Scientist: The target is an S24 family peptidase from Arcobacter arenosus, possibly just one domain of it. The site is a patch of strands bordered by loops, and the starting design is a 72-residue minibinder.

Target sequence: MKLEYIDIFDDNKTKVLIIQRDLINDEEFNEKSLFALIVDGKSMQPKILDKEVIVVDLSQKIVLDEKIYVVHFEGKMWVKKYDETSQNFISINPEFSHLVYNKDEVHIVGKVLDISR

Starting binder: MSREERIRELRRIIREKAKEHAEELRKRNKSKPSKAVMLVVLMSKIFSDMPDIDEDAWRVAKEEAAEVIEKQ

How do they meet?

Colleague: The binder's second helix lies across target F35, L37 and M77, while binder S44 hydrogen-bonds to target K61, H107 and V109. The loop before that helix meets target E74 and G75. All structures and outcomes here are computed, not measured, and each design is judged at its predicted interface against the best so far, the baseline.

Scientist: What does the replacement W58S do in the binder's third helix?

Colleague: It is predicted to strengthen binding. Tryptophan rests against target S33, L34, F35 and L58, whereas serine hydrogen-bonds to the backbone of target K32. Binder V40 and F47 now reach target L58, so removing the bulky ring may let the second helix settle. This becomes the baseline.

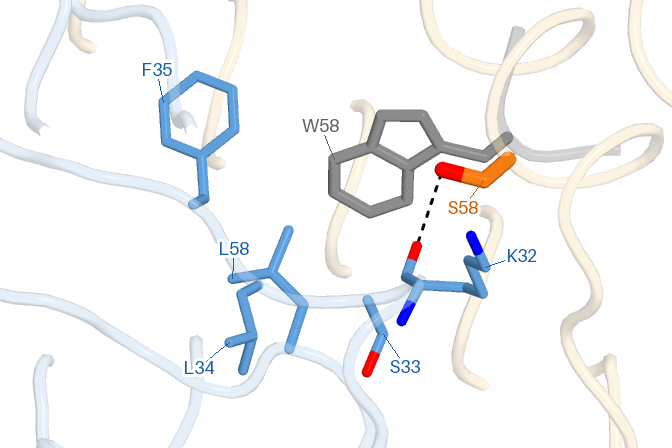
W58S near target K32, S33 and F35, with the old side chain gray, the new one orange and target residues blue. Each close-up shows one of several predicted models, with close polar atoms joined by dashes; the text counts only contacts that most of the models share.

Scientist: And N29Y, in the loop before the second helix?

Colleague: That is a poorer predicted binder. Tyrosine reaches target H72 but gives up asparagine's hydrogen bond to the target G75 backbone. Binder K30 also loses its backbone bond to target E74, suggesting that the small amide helps hold the loop in place.

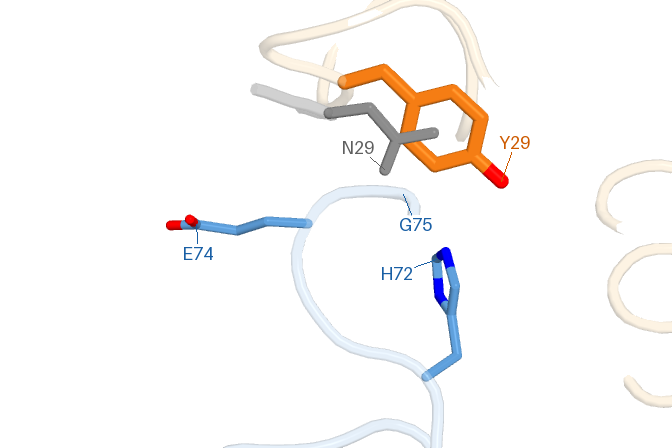
N29Y beside target H72, E74 and G75.

Scientist: Suppose N29Y comes with V37T and K45L in the second helix?

Colleague: The result is a predicted loss. Tyrosine hydrogen-bonds to target H72, but both of the loop's bonds to the target backbone go, as does binder E55's salt bridge to target K32. The threonine and leucine keep their predecessors' partners, target M77 and H107.

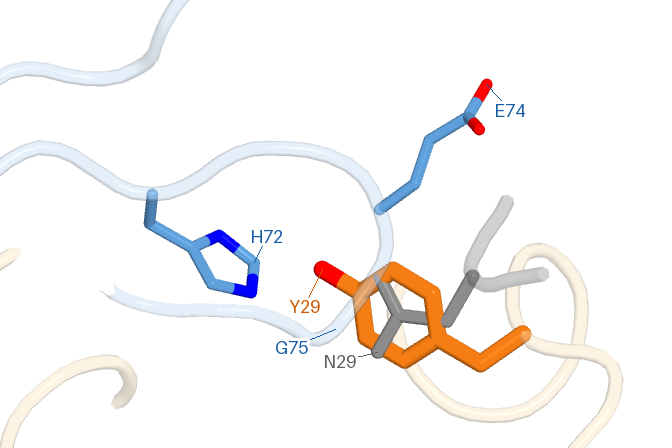
N29Y with target H72, E74 and G75.

Scientist: How about V40L, S48D and D54Y?

Colleague: That design is far less likely to bind, by the model, and has no reliable placement on the target. Binder S48 and D54 only graze the surface in the baseline, while V40 nestles among target F35, L37, L58 and M77. Leucine might crowd that spot, but no replacement is isolated.

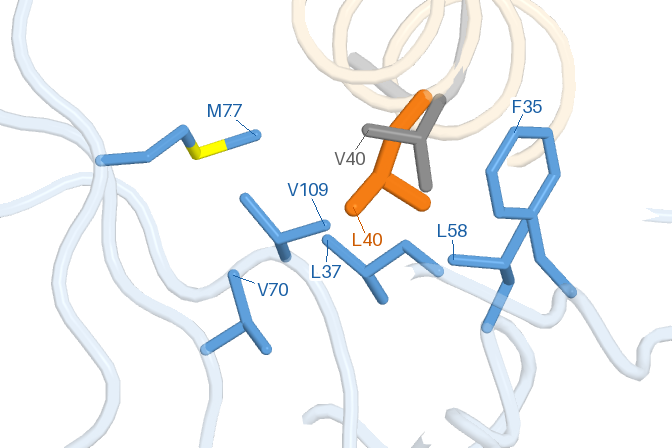
V40L among target F35, L37, L58 and M77.

Scientist: What about S31G, V37T and K62R?

Colleague: Together they give a predicted gain. Arginine lies against target F35, whereas lysine only brushes target E4. Threonine, shaped much like valine, keeps the contact with target M77, and glycine drops serine's faint touch on the target's E74 loop. Arginine's flat end suits an aromatic neighbor, though the credit cannot be divided. All three enter the baseline.

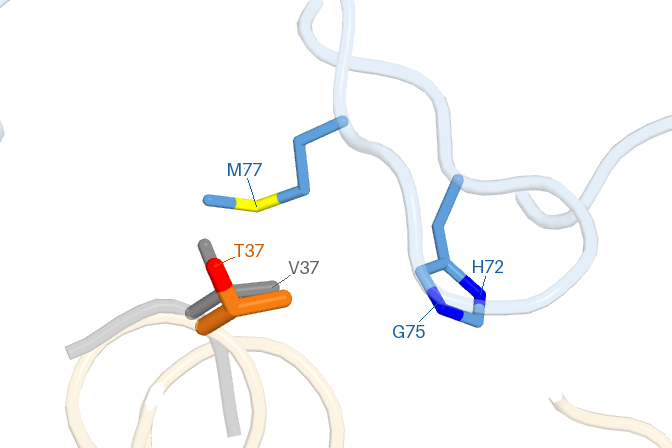
V37T near target H72, G75 and M77.

Scientist: From there, what do T37A, V40I and S44D do?

Colleague: They are predicted to weaken binding greatly, and the model cannot place the binder with confidence. Alanine offers less to target M77, and isoleucine adds bulk in the hydrophobic center. Aspartate cannot donate a hydrogen bond as serine's hydroxyl does, which could upset the network with target K61, H107 and V109. Any of these might contribute.

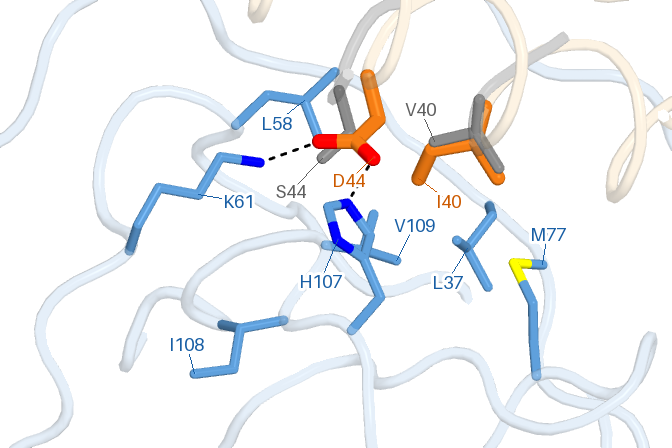
V40I and S44D near target L37, M77, K61, H107 and V109.

Scientist: And L39E, F47H and E55I?

Colleague: A large predicted loss. Glutamate puts a charge against target F35 in place of leucine. Histidine keeps phenylalanine's partners, target S33 and L58, and hydrogen-bonds to that serine, while isoleucine hardly reaches target K32. Binder I53 also loses its backbone bond to target N30. Making hydrophobic contacts polar is one plausible cost.

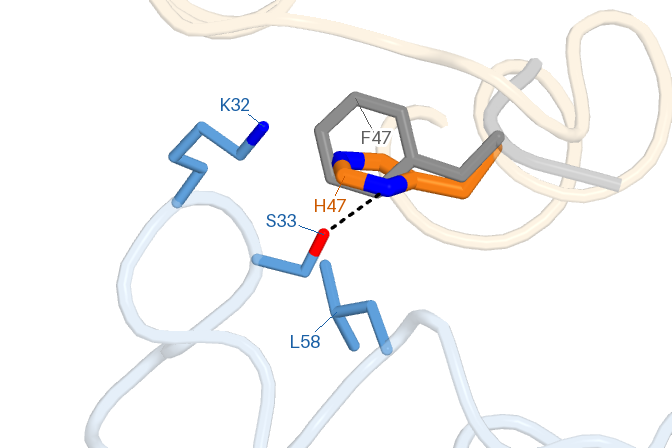
F47H beside target K32, S33 and L58.

Scientist: How does N29Y alone fare on this baseline?

Colleague: It is predicted to bind far more weakly. The ring touches target H72, E74 and G75, but the hydrogen bond to G75 disappears again. Binder K30 and P33 also let go of that target loop, so the extra surface apparently cannot replace a close fit.

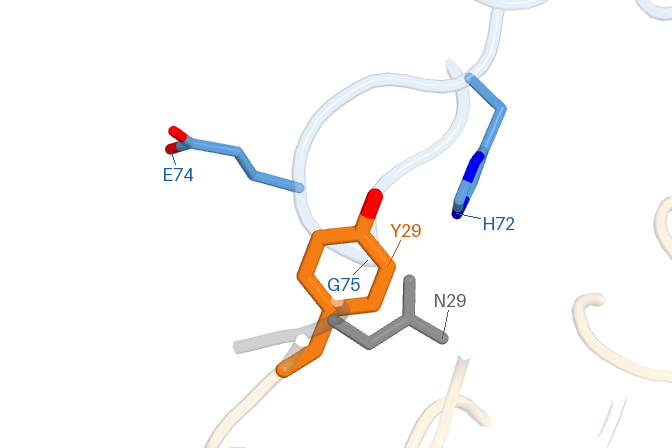
N29Y against target H72, E74 and G75.

Scientist: What happens with L39K, F47V and E55K?

Colleague: The design is less likely to bind, by the model. Lysine 39 gives up leucine's contact with target F35, valine trades target S33 for S59 while keeping L58, and lysine 55 still touches target K32. Binder R62 gains a hydrogen bond to the target L34 backbone, but perhaps that cannot offset the thinner hydrophobic cover.

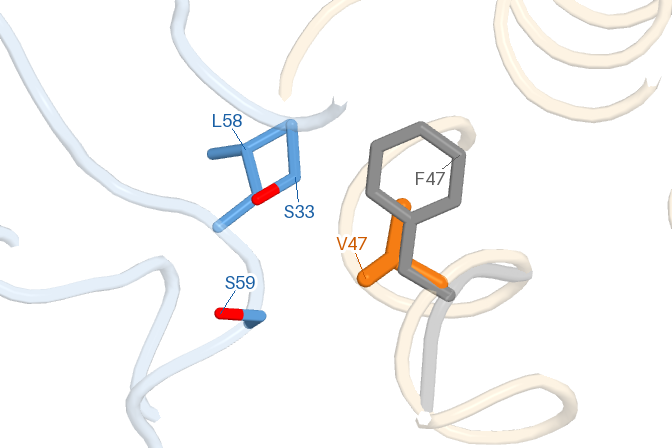
F47V near target S33, L58 and S59.

Scientist: And P33D, just before the second helix?

Colleague: It is predicted to weaken binding. Aspartate keeps proline's contact with target G75 and adds a hydrogen bond to target H72, yet binder K30 comes away from target E74. Proline's rigidity may be what shapes this loop.

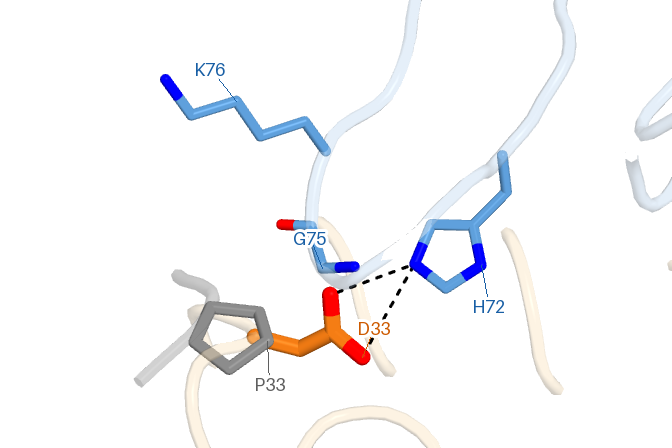
P33D beside target H72, G75 and K76.

Scientist: What does S58Q do?

Colleague: It makes a much poorer predicted binder. Like serine, glutamine hydrogen-bonds to the target K32 backbone, and it also leans on that residue. The contacts do not explain so large a drop.

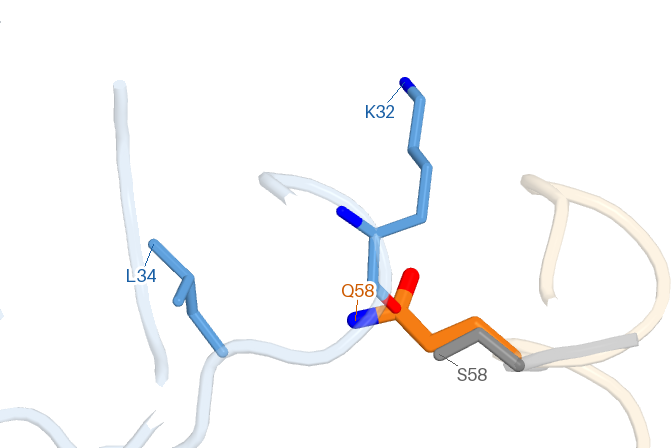
S58Q near target K32 and L34.

Scientist: How about L39W, I53Y and E55W?

Colleague: That design is predicted to bind much more weakly. Tryptophan 39 touches target I6 instead of F35. Tyrosine lies against target K32 and S33 but lacks isoleucine's backbone bond to target N30, and tryptophan 55 adds target E31 to K32. Binder K30 and P33 lose their contacts too, so the rings may shift the whole binder.

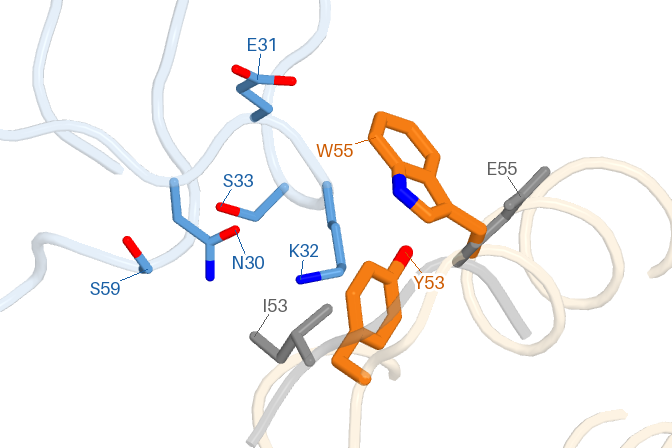
I53Y and E55W along target N30, E31, K32 and S33.

Scientist: And P33R?

Colleague: The model makes it less likely to bind. Proline's contact with target G75 goes, and arginine finds no lasting partner. Binder K30 loses its backbone bond to target E74, as it does with aspartate. Opposite charges share that effect, which points to the missing proline.

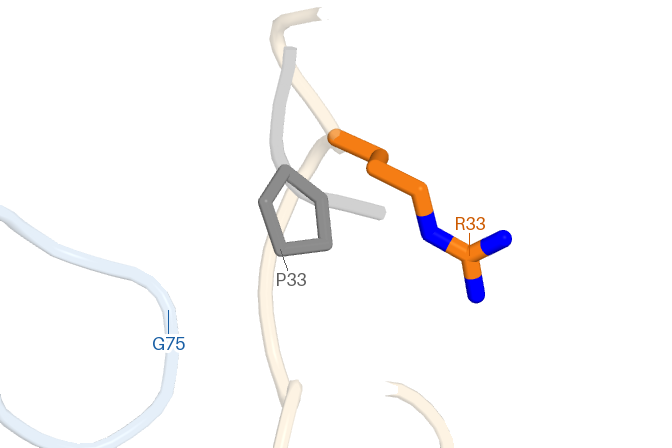
P33R near target G75.

Scientist: What about E55R, in the third helix?

Colleague: Predicted binding is about unchanged, so the baseline stays. Arginine touches target K32 as glutamate does, despite bringing positive charges together. Charge seems to matter little here, perhaps because flexible side chains at the rim remain bathed in water.

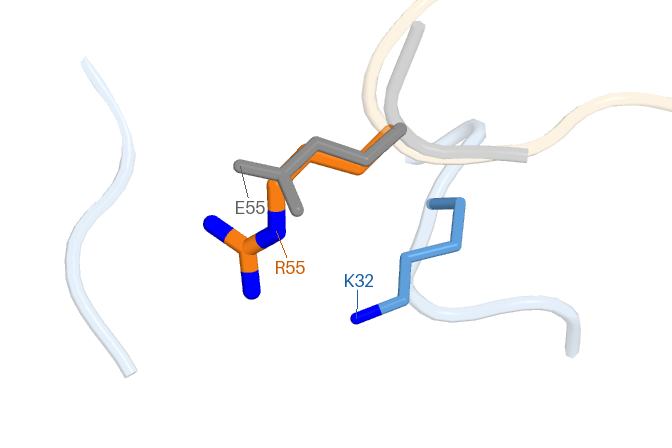
E55R beside target K32.

Scientist: Suppose we combine N29Y, K45L and M50F?

Colleague: That brings a large predicted loss. Leucine keeps lysine's contact with target H107, and neither methionine nor phenylalanine at binder position 50 holds onto the target. Tyrosine meets target H72 and E74, but the loop's bonds to the target backbone vanish, as they do with N29Y alone.

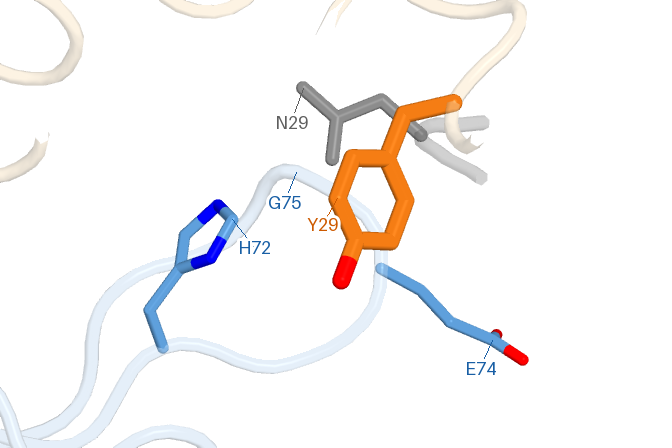
N29Y near target H72, E74 and G75.

Scientist: What if S58W restores the original tryptophan?

Colleague: It is predicted to bind more weakly. The ring covers target S33 and F35, but serine's bond to the target K32 backbone goes, and binder F47 and E55 lose target S33 and K32, respectively. Together with glutamine, this suggests a preference for a small side chain, though size alone cannot explain why glutamine fares worse.

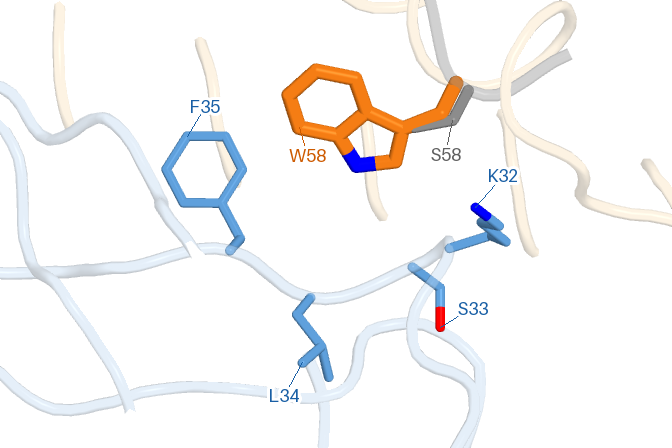
S58W near target K32, S33, L34 and F35.

Scientist: And K30R, T37F and M43W?

Colleague: The design is much less likely to bind, by the model. Phenylalanine spreads beyond target M77 to H72, G75 and K76, and tryptophan adds target L58 to methionine's F35 contact. But arginine loses lysine's hold on target E74, and binder N29 and P33 lose their packing on that loop. The added bulk may pry the loops apart.

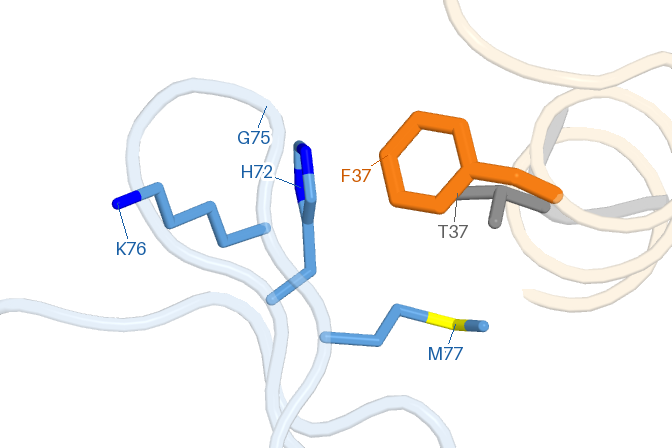
T37F against target H72, G75, K76 and M77.

Scientist: What does A36L do, early in the second helix?

Colleague: It is predicted to bind more tightly. Alanine touches only target I6, whereas leucine also reaches target F35 and L37. Binder V40 gives up target L37 and L58, but leucine seems to more than compensate by filling spare hydrophobic space. It joins the baseline.

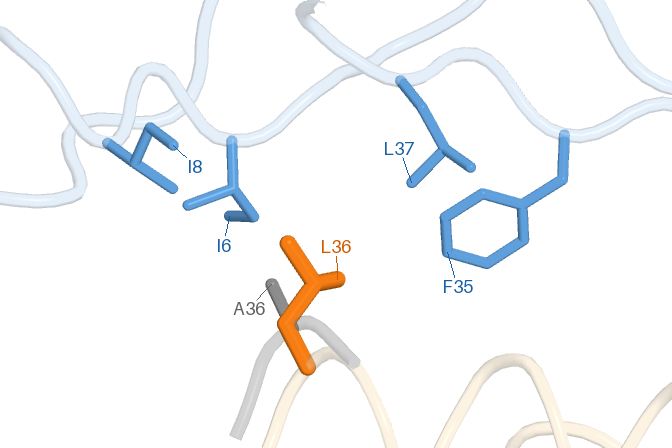
A36L among target I6, I8, F35 and L37.

Scientist: And K19E, in the first helix?

Colleague: The prediction is essentially level, and the replacement is not kept. Neither lysine nor glutamate makes a lasting contact with the target, which probably explains why reversing the charge matters so little.

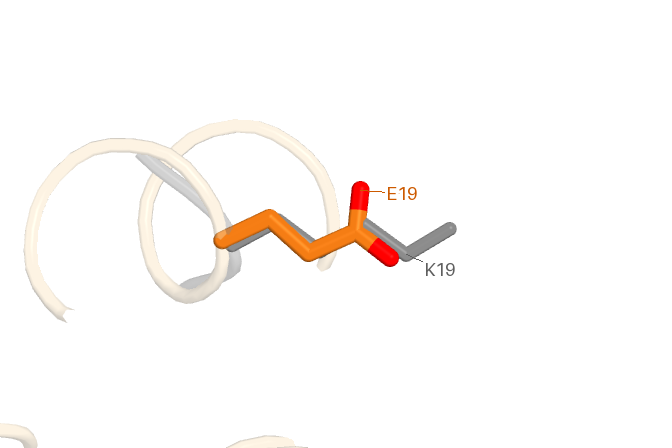
K19E, with no target residue close enough to be drawn.

Scientist: Which design is best overall?

Colleague: The one carrying S31G, A36L, V37T, W58S and K62R. It is a far better predicted binder than the start, and the model is confident of its interface.

Final binder: MSREERIRELRRIIREKAKEHAEELRKRNKGKPSKLTMLVVLMSKIFSDMPDIDEDASRVAREEAAEVIEKQ

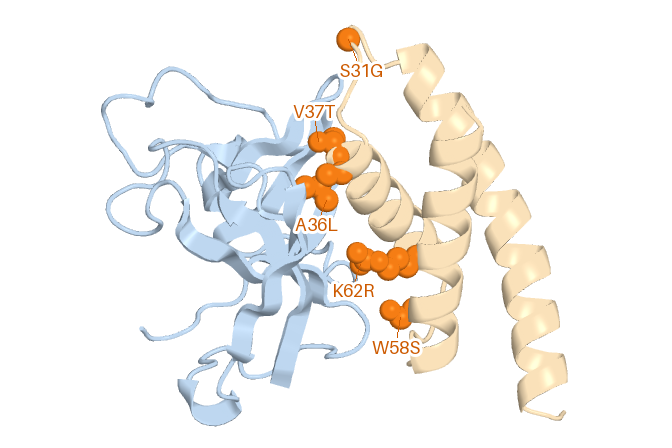
The whole final complex, with the target pale blue, the binder pale orange and side chains that differ from the start as orange spheres.

Scientist: So what does this target want from a binder?

Colleague: The predictions favor a fitted hydrophobic face over target I6, F35, L37, L58 and M77. Binder L36 has the clearest support, alongside L39, V40, V41, M43 and F47, with compact T37 against target M77 and R62 against target F35. Around that face, they favor small polar side chains: binder N29 bonding to the target G75 backbone, S58 to the target K32 backbone, and S44 to target K61, H107 and V109. Proline at binder position 33 seems to support the loop, while charge at 19 or 55 matters little.

They disfavor tyrosine at binder position 29, aspartate or arginine at 33, and glutamine or tryptophan at 58. Charges at 39, larger residues at 40, aspartate at 44 and rings at 37 or 53 also warrant caution, though these appear only in combinations. Extra bulk is favored where it seems to fill hydrophobic space while leaving the hydrogen bonds at the edges intact.